Fitting a nanobody to a Streptomyces YceI-like protein

The chemical problem at this site is how to cover a largely apolar surface with few charges to steer a partner into place. Prolines, alanines, phenylalanines, an isoleucine and a methionine are spread over strands and loops, and a binder has to match their shape while satisfying any backbone polar groups it buries. The target is a lipid/polyisoprenoid-binding YceI-like domain-containing protein from Streptomyces, and the sequence may represent one domain of it. All structures and outcomes here come from computation, and none has been measured.

Target sequence: MTVDGTWAITYQGPTGDKQADLVLSTDGTTMTGTFDGTPIDDGEIHGTEFSYTAKLTSPAKIKVKTTGTVDGDTMSGKVKAAFMTFKFSGKRKAE

Starting nanobody: QVQLQESGGGLVQAGGSLRLSCAASGNEDEIRPVGWYRQAPGKEREFVAAIKVSGSTEYADSVKGRFTISRDNAKNTVYLQMNSLKPEDTAVYYCASYNFKYWGQGTQVTVSS

The two are predicted to dock like this:
């Protein structure tokens, strides 16, 4: 299990799928990194399951909670904000 | 074709109140208004309040205790009661449907000191 690295994220947006880079580092169960260049908060990883808090800026500034699962070089999950849920998937980027 | 339409904006003195309305022009569930957002000049559009069909609500910290979101499911309309208004509440207020699929055109709220 290694979630560390850079992930190419595809997530639902209002006008179609959006792309973002998710950069992750772990230290035990603590996870840190950036989503689209913005630091994430409250990152945790337990086995293959992870969560963190991030801030979206488009289409509106809003705090979001992300939960997901890693399976090898892929990941998937949900982003939640203001009672809305958006799905995402990700693929590990080559170095 | 299908629109969200805001109304109720205007000029008000600090400490005053306004009530915004957001109505859908159709009956489709995907255009159902669920939240309010605002954009002040030179700033990013930001979350204000959201409401579920069930009636559960969520507010930005800056408006808690002053603003109340509500809905009338029979009219497919969402309201924002804004009390104790401050100059920093001056913005264009937008309503939006689930997952930001549809936005209204916005209504201007101006709070003078």
């Amino acid at each position: 299990m290694t979630v560390d690295g850079t992930w190419a994220i595809t997530y639902q947006g209002p006008t179609g799928d959006k792309q973002a880079d998710l950069v992750l580092s772990t230290d035990g169960t603590t996870m840190t990194g950036t989503f689209d260049g913005t630091p994430i908060d409250d990152g945790e990883i337990h086995g293959t399951e992870f969560s963190y808090t991030a801030k979206l800026t488009s289409p509106a500034k809003i705090k979001v909670k992300t939960t997901g699962t890693v399976d090898g070089d892929t990941m998937s999950g949900k982003v939640k904000a203001a009672f809305m849920t958006f799905k995402f998937s990700g693929k590990r980027k080559a170095e | 074709q299908v629109q969200l339409q805001e109304s109720g904006g205007g000029l008000v003195q600090a400490g005053g109140s306004l009530r915004l309305s957001c109505a859908a022009s159709g009956n489709e569930d995907e255009i159902r208004p669920v939240g309010w957002y605002r954009q002040a000049p030179g700033k990013e559009r930001e979350f204000v309040a959201a409401i579920k069909v069930s009636g559960s609500t969520e507010y930005a910290d800056s408006v808690k205790g002053r603003f109340t979101i509500s809905r009338d499911n029979a009219k497919n309309t969402v309201y924002l009661q804004m009390n104790s208004l401050k100059p920093e509440d001056t913005a264009v207020y937008y309503c939006a449907s689930y997952n930001f699929k549809y936005w209204g055109q916005g209504t201007q709220v101006t709070v003078s000191s």

Numbering is sequential along each chain, with no antibody scheme. In the starting model, the binder's framework lies along the target's Pro59 to Ile62, with Arg45 and Phe47 making main-chain hydrogen bonds to target Lys61. CDR2 meets the target's Ala82 and Phe83, and CDR3 runs beside Met84 to Phe86. Each round alters the binder and is compared with the parent sequence, meaning the best design up to that point.

Round 1. Thr57Val scores below the parent sequence. The binder's Thr57, in CDR2, only grazes the target's Phe83, yet with valine there the complex cannot be modelled with confidence. The substitution trades a hydroxyl for a methyl at nearly constant size, and so marginal a contact does not explain the result.

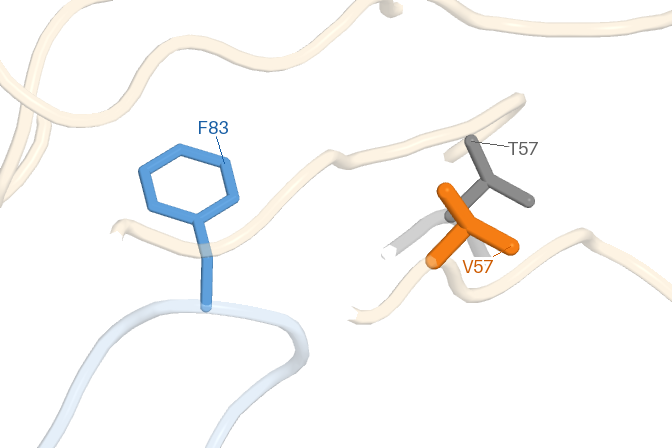
Thr57Val beside target Phe83, with the old side chain in gray, the new one in orange and target residues in blue. Throughout, dashed lines are the polar contacts of just the one model drawn; the discussion ignores those that don't recur across predictions.

Round 2. With Ala50Pro, computed binding goes down. Ala50 of CDR2 rests against the target's Ala82 and Phe83, whereas the variant has no reliable placement. Proline removes a backbone NH and restricts the main chain, which may distort the strand leading into CDR2.

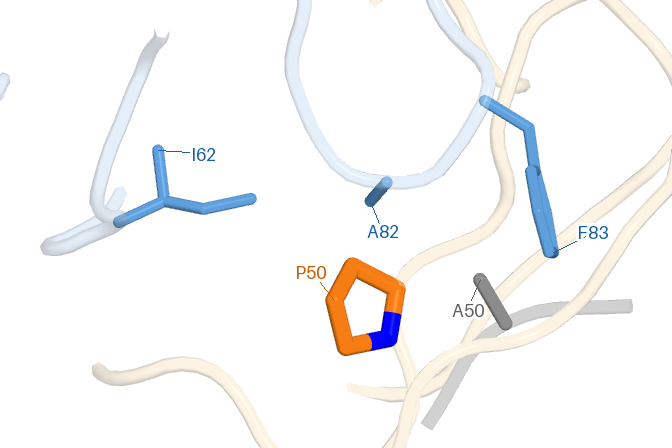
Ala50Pro laid onto the earlier design's pose, with target Ile62, Ala82 and Phe83.

Round 3. Thr57Pro comes in below the parent sequence. Threonine's glancing contact with target Phe83 gives way to an uncertain binding mode. Since valine also fares worse, proline's backbone constraints need not be the cause.

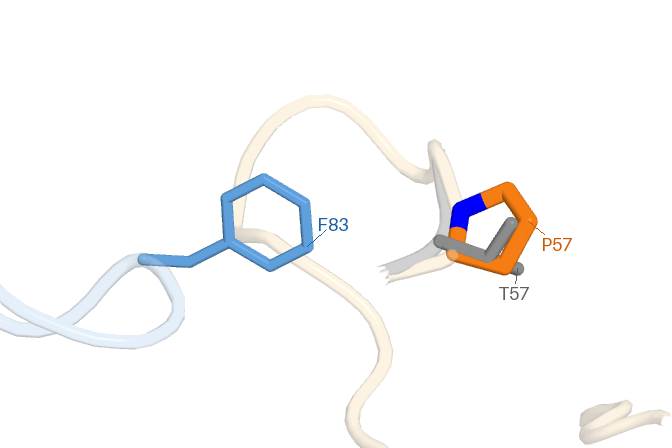
Thr57Pro laid onto the earlier design's pose, next to target Phe83.

Round 4. Phe100Ala sends computed binding down. This CDR3 ring sits among the target's Pro14, Pro59, Met84 and Phe86, bridging apolar residues far apart in sequence. A methyl probably cannot span that space, and the variant finds no dependable fit.

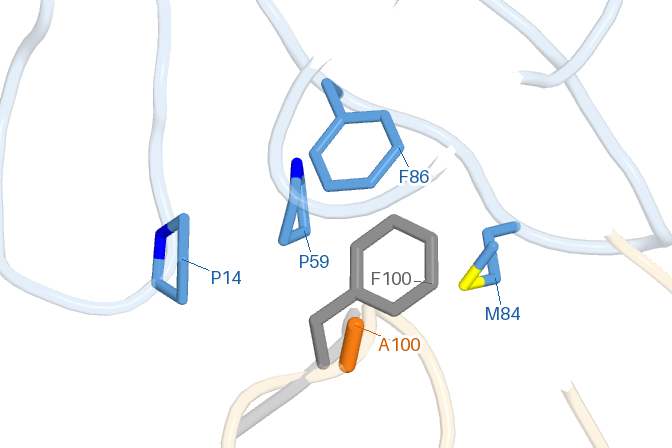
Phe100Ala laid onto the earlier design's pose, among target Pro14, Pro59, Met84 and Phe86.

Round 5. Phe100Leu scores below the parent sequence. Leucine keeps the position hydrophobic, but no trustworthy arrangement replaces the ring's contacts with the target's prolines, Met84 and Phe86. I infer that hydrophobicity is insufficient here, and that a broad, flat face matters.

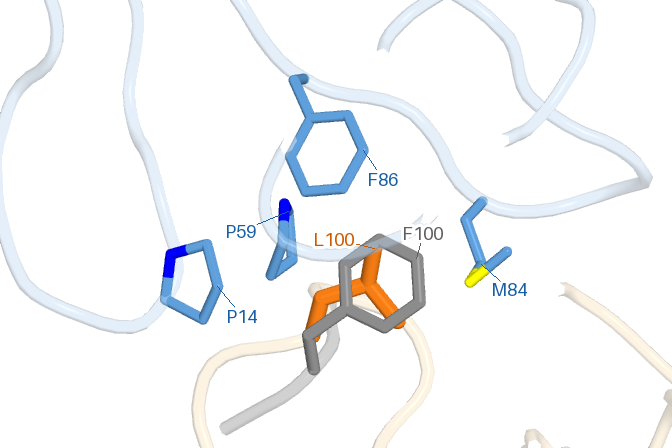
Phe100Leu with target Pro14, Pro59, Met84 and Phe86.

Round 6. Computed binding goes up with Asn99Lys, which is carried into the parent sequence. Both residues at this CDR3 position hydrogen-bond to the backbone of target Thr85 and lean against Phe86. Lysine's methylenes might cover the ring better while its charge stays solvated, but the contact partners are unchanged and do not settle the reason.

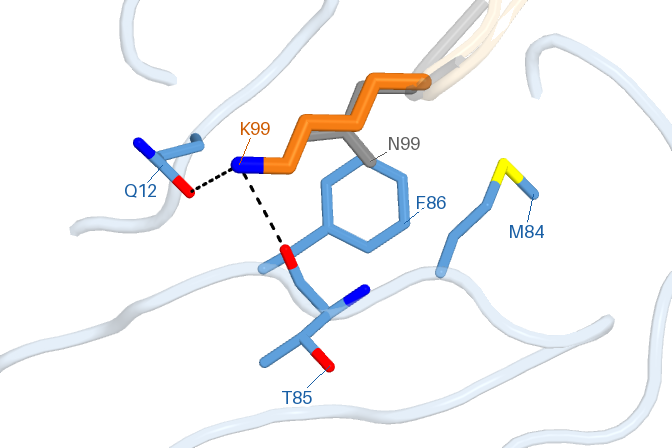
Asn99Lys with target Gln12, Met84, Thr85 and Phe86.

Round 7. Phe100Trp scores far below the parent sequence, now the Lys99 design. There, phenylalanine touches the target's Pro59, Met84 and Phe86, while the tryptophan variant cannot be placed convincingly. The larger indole may be hard to seat with the surrounding binder loops as they stand.

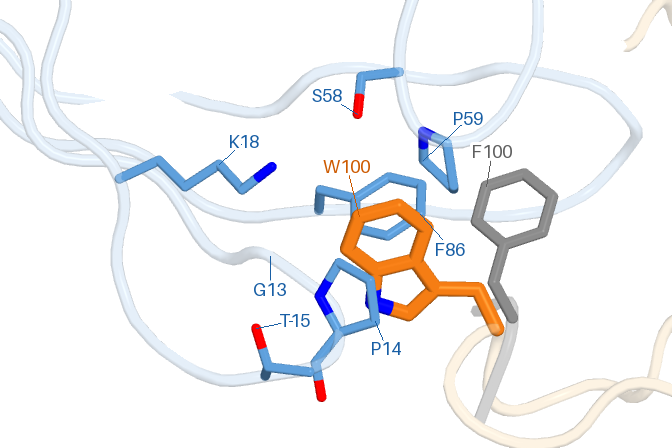
Phe100Trp laid onto the earlier design's pose, with target Gly13, Pro14, Thr15, Lys18, Ser58, Pro59 and Phe86.

Round 8. Under Glu58Phe+Lys99Asn, computed binding goes down sharply. In the parent sequence, Glu58 of CDR2 lies against target Phe83 and Lys99 engages Thr85 and Phe86; the variant's orientation is unresolved. Restoring asparagine presumably surrenders the earlier gain, but the starting design docks with it, so the new ring or the combination may also contribute.

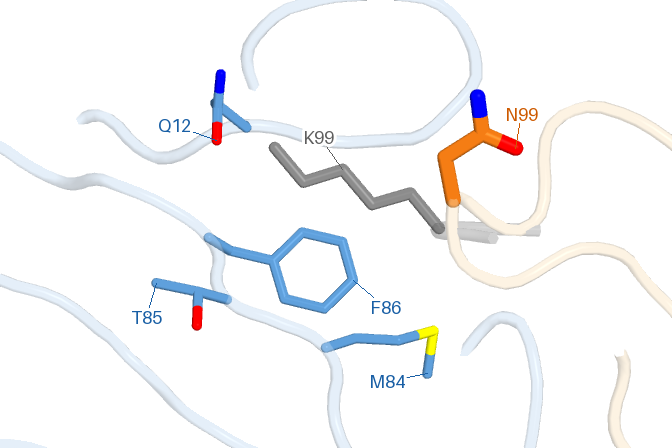
Lys99Asn laid onto the earlier design's pose, with target Gln12, Met84, Thr85 and Phe86.

Round 9. Tyr98Pro lands far below the parent sequence. Tyr98 in CDR3 both covers the target's Met84 and hydrogen-bonds to the backbone of Thr85. Proline lacks the aromatic surface and constrains the main chain, and either could explain why no credible complex emerges.

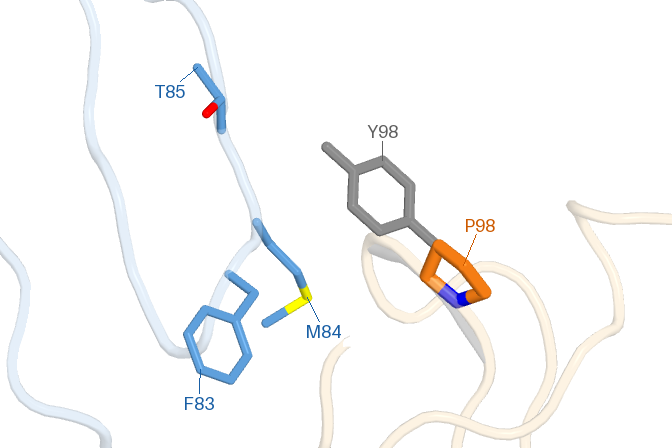
Tyr98Pro with target Phe83, Met84 and Thr85.

Round 10. Phe100Thr takes computed binding down a long way, leaving the docking geometry in doubt. Threonine is short and partly polar, so it seems a poor replacement for a ring lodged between the target's Pro59, Met84 and Phe86.

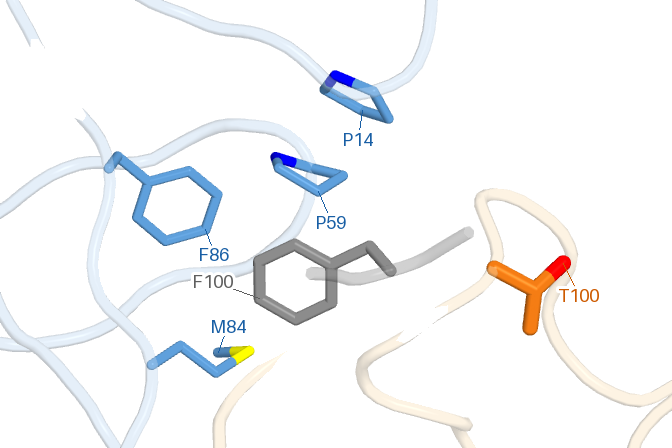
Phe100Thr laid onto the earlier design's pose, with target Pro14, Pro59, Met84 and Phe86.

Round 11. Ala50Tyr scores far below the parent sequence, and no well-defined complex results. Alanine's methyl already reaches the target's Ala82 and Phe83, so a phenol probably crowds them. Together with the proline result, this suggests a position suited to a small residue with an ordinary backbone.

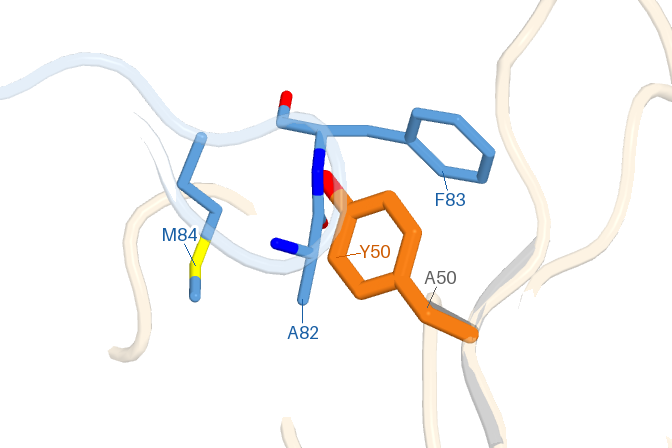
Ala50Tyr laid onto the earlier design's pose, with target Ala82, Phe83 and Met84.

Round 12. For Thr57Ile, computed binding goes down. The complex stays defined: isoleucine brushes target Phe83 as threonine does, and the binder's Ser56 gains a contact with that ring. The contacts do not account for the decline. Valine, proline and isoleucine all lack threonine's hydroxyl, which may serve the binder's own structure or solvation.

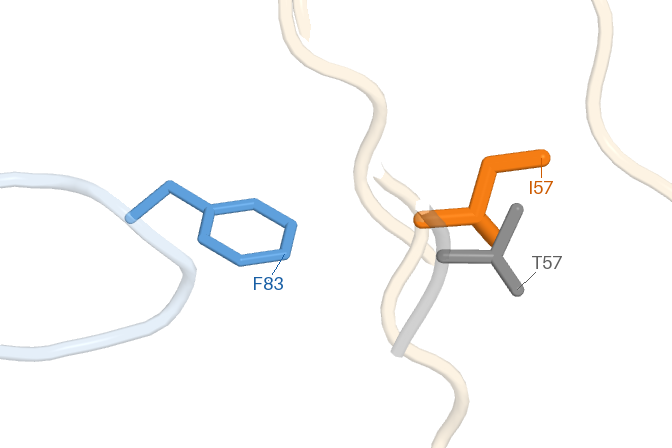
Thr57Ile next to target Phe83.

Round 13. Pro33Tyr scores above the parent sequence and is kept. Proline at this CDR1 position has no consistent contact with the target, whereas tyrosine hydrogen-bonds to the backbone of Ala82 and lies against Ala82, Phe83 and Met84. The binder's Ser56 picks up Phe83, while Ala50 loses both its contacts. Tyrosine appears to take over this loop from Ala50, offering the mix of apolar cover and hydrogen bonding that suits it.

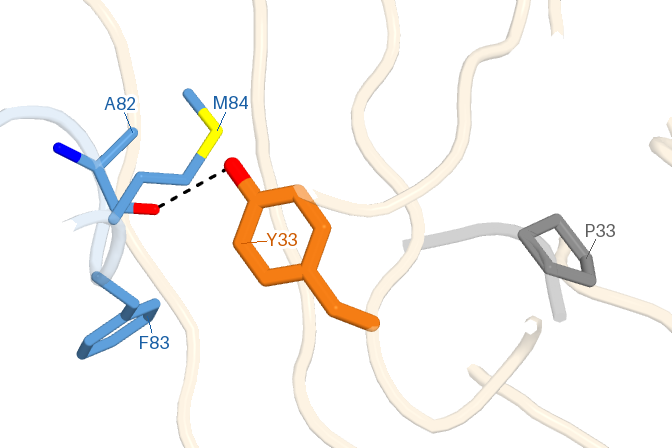
Pro33Tyr with target Ala82, Phe83 and Met84, the old binder laid onto the new pose.

Round 14. Glu58Tyr leaves computed binding about level, so the parent sequence keeps glutamate. Either side chain touches the target's Ala82 and Phe83, and the binder's Phe100 regains a contact with Phe86 without evident benefit. An aromatic ring is tolerated at 58 in this background, but seems to add little to glutamate's aliphatic stem.

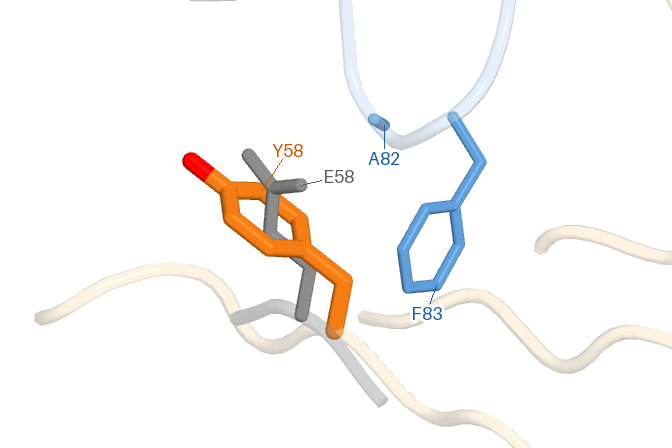
Glu58Tyr with target Ala82 and Phe83.

Round 15. With Arg32Asn+Phe100Trp, computed binding goes up, and both substitutions are carried forward. Neither arginine nor asparagine at 32, in CDR1, touches the target consistently. At 100, the parent's phenylalanine reaches only Pro59 and Met84, while tryptophan adds the target's Pro14, Ile62 and Phe86. Fuller burial is a plausible explanation, but the same substitution scores far below its parent in round 7. Tyr33, Asn32 or both may let the indole settle, and the gain cannot be assigned to either member of this pair.

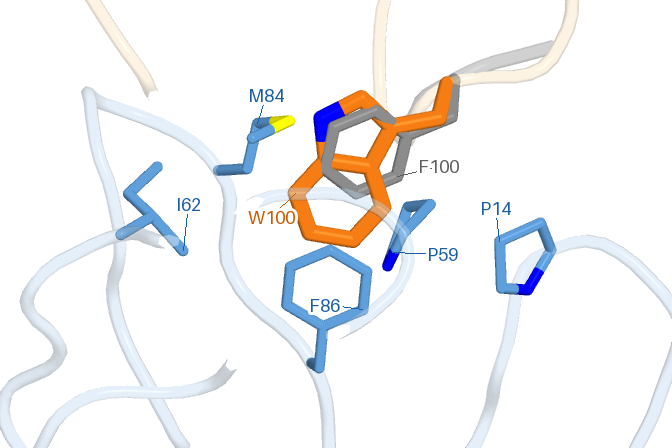
Phe100Trp among target Pro14, Pro59, Ile62, Met84 and Phe86.

Round 16. Val53Ser+Ser56Arg scores about even with the parent sequence and is not retained. Both positions are in CDR2. Residue 53 has no lasting target contact as valine or serine, and arginine at 56 meets target Phe83 just as serine does. The longer, charged side chain finds no new partner, consistent with the flat outcome.

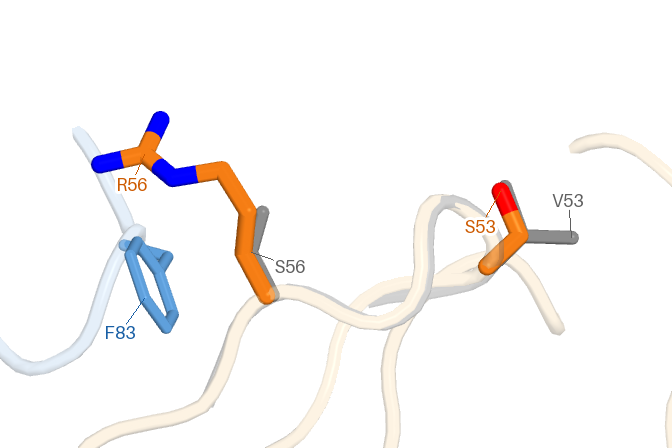
Val53Ser+Ser56Arg with target Phe83.

The best design overall is that of round 15, carrying Arg32Asn+Pro33Tyr+Asn99Lys+Phe100Trp. Its computed binding is far above that of the starting nanobody, though the predicted interface is only moderately confident.

Final nanobody: QVQLQESGGGLVQAGGSLRLSCAASGNEDEINYVGWYRQAPGKEREFVAAIKVSGSTEYADSVKGRFTISRDNAKNTVYLQMNSLKPEDTAVYYCASYKWKYWGQGTQVTVSS

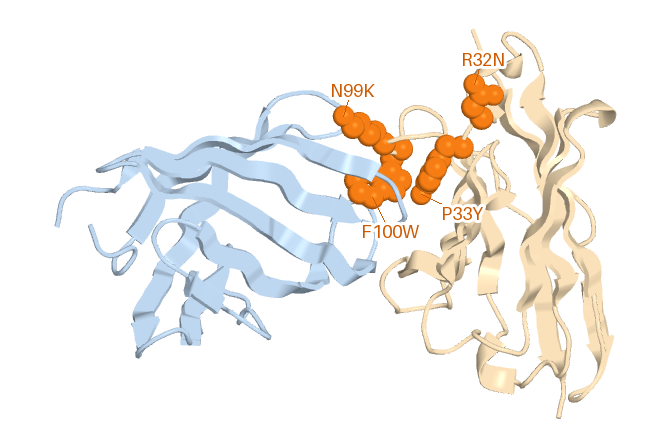
The whole final complex, with the target in pale blue, the binder in pale orange and side chains that differ from the start as orange spheres.

The predictions favor a binder that brings aromatic surface to the target's apolar residues and hydrogen bonds to its exposed backbone. Binder position 100 needs an aromatic ring among the target's Pro14, Pro59, Ile62, Met84 and Phe86, with tryptophan favored only in the design that also has Asn32 and Tyr33. Tyrosine at 33 suits the target's Ala82 to Met84, while Tyr98 and Lys99 pair backbone bonds to Thr85 with cover for Met84 and Phe86. The binder's framework residues Tyr37, Glu44 to Phe47 and Trp103 hold the target's Thr57 and Pro59 to Ile62 in both the starting and final models, though none is varied.

Around target Phe83, the models prefer that the binder keep alanine at 50 and threonine at 57, and show no gain from the changes tried at 53, 56 and 58. They argue against small or aliphatic residues at 100, bulk at 50, apolar replacements at 57, and proline at 50 or 98.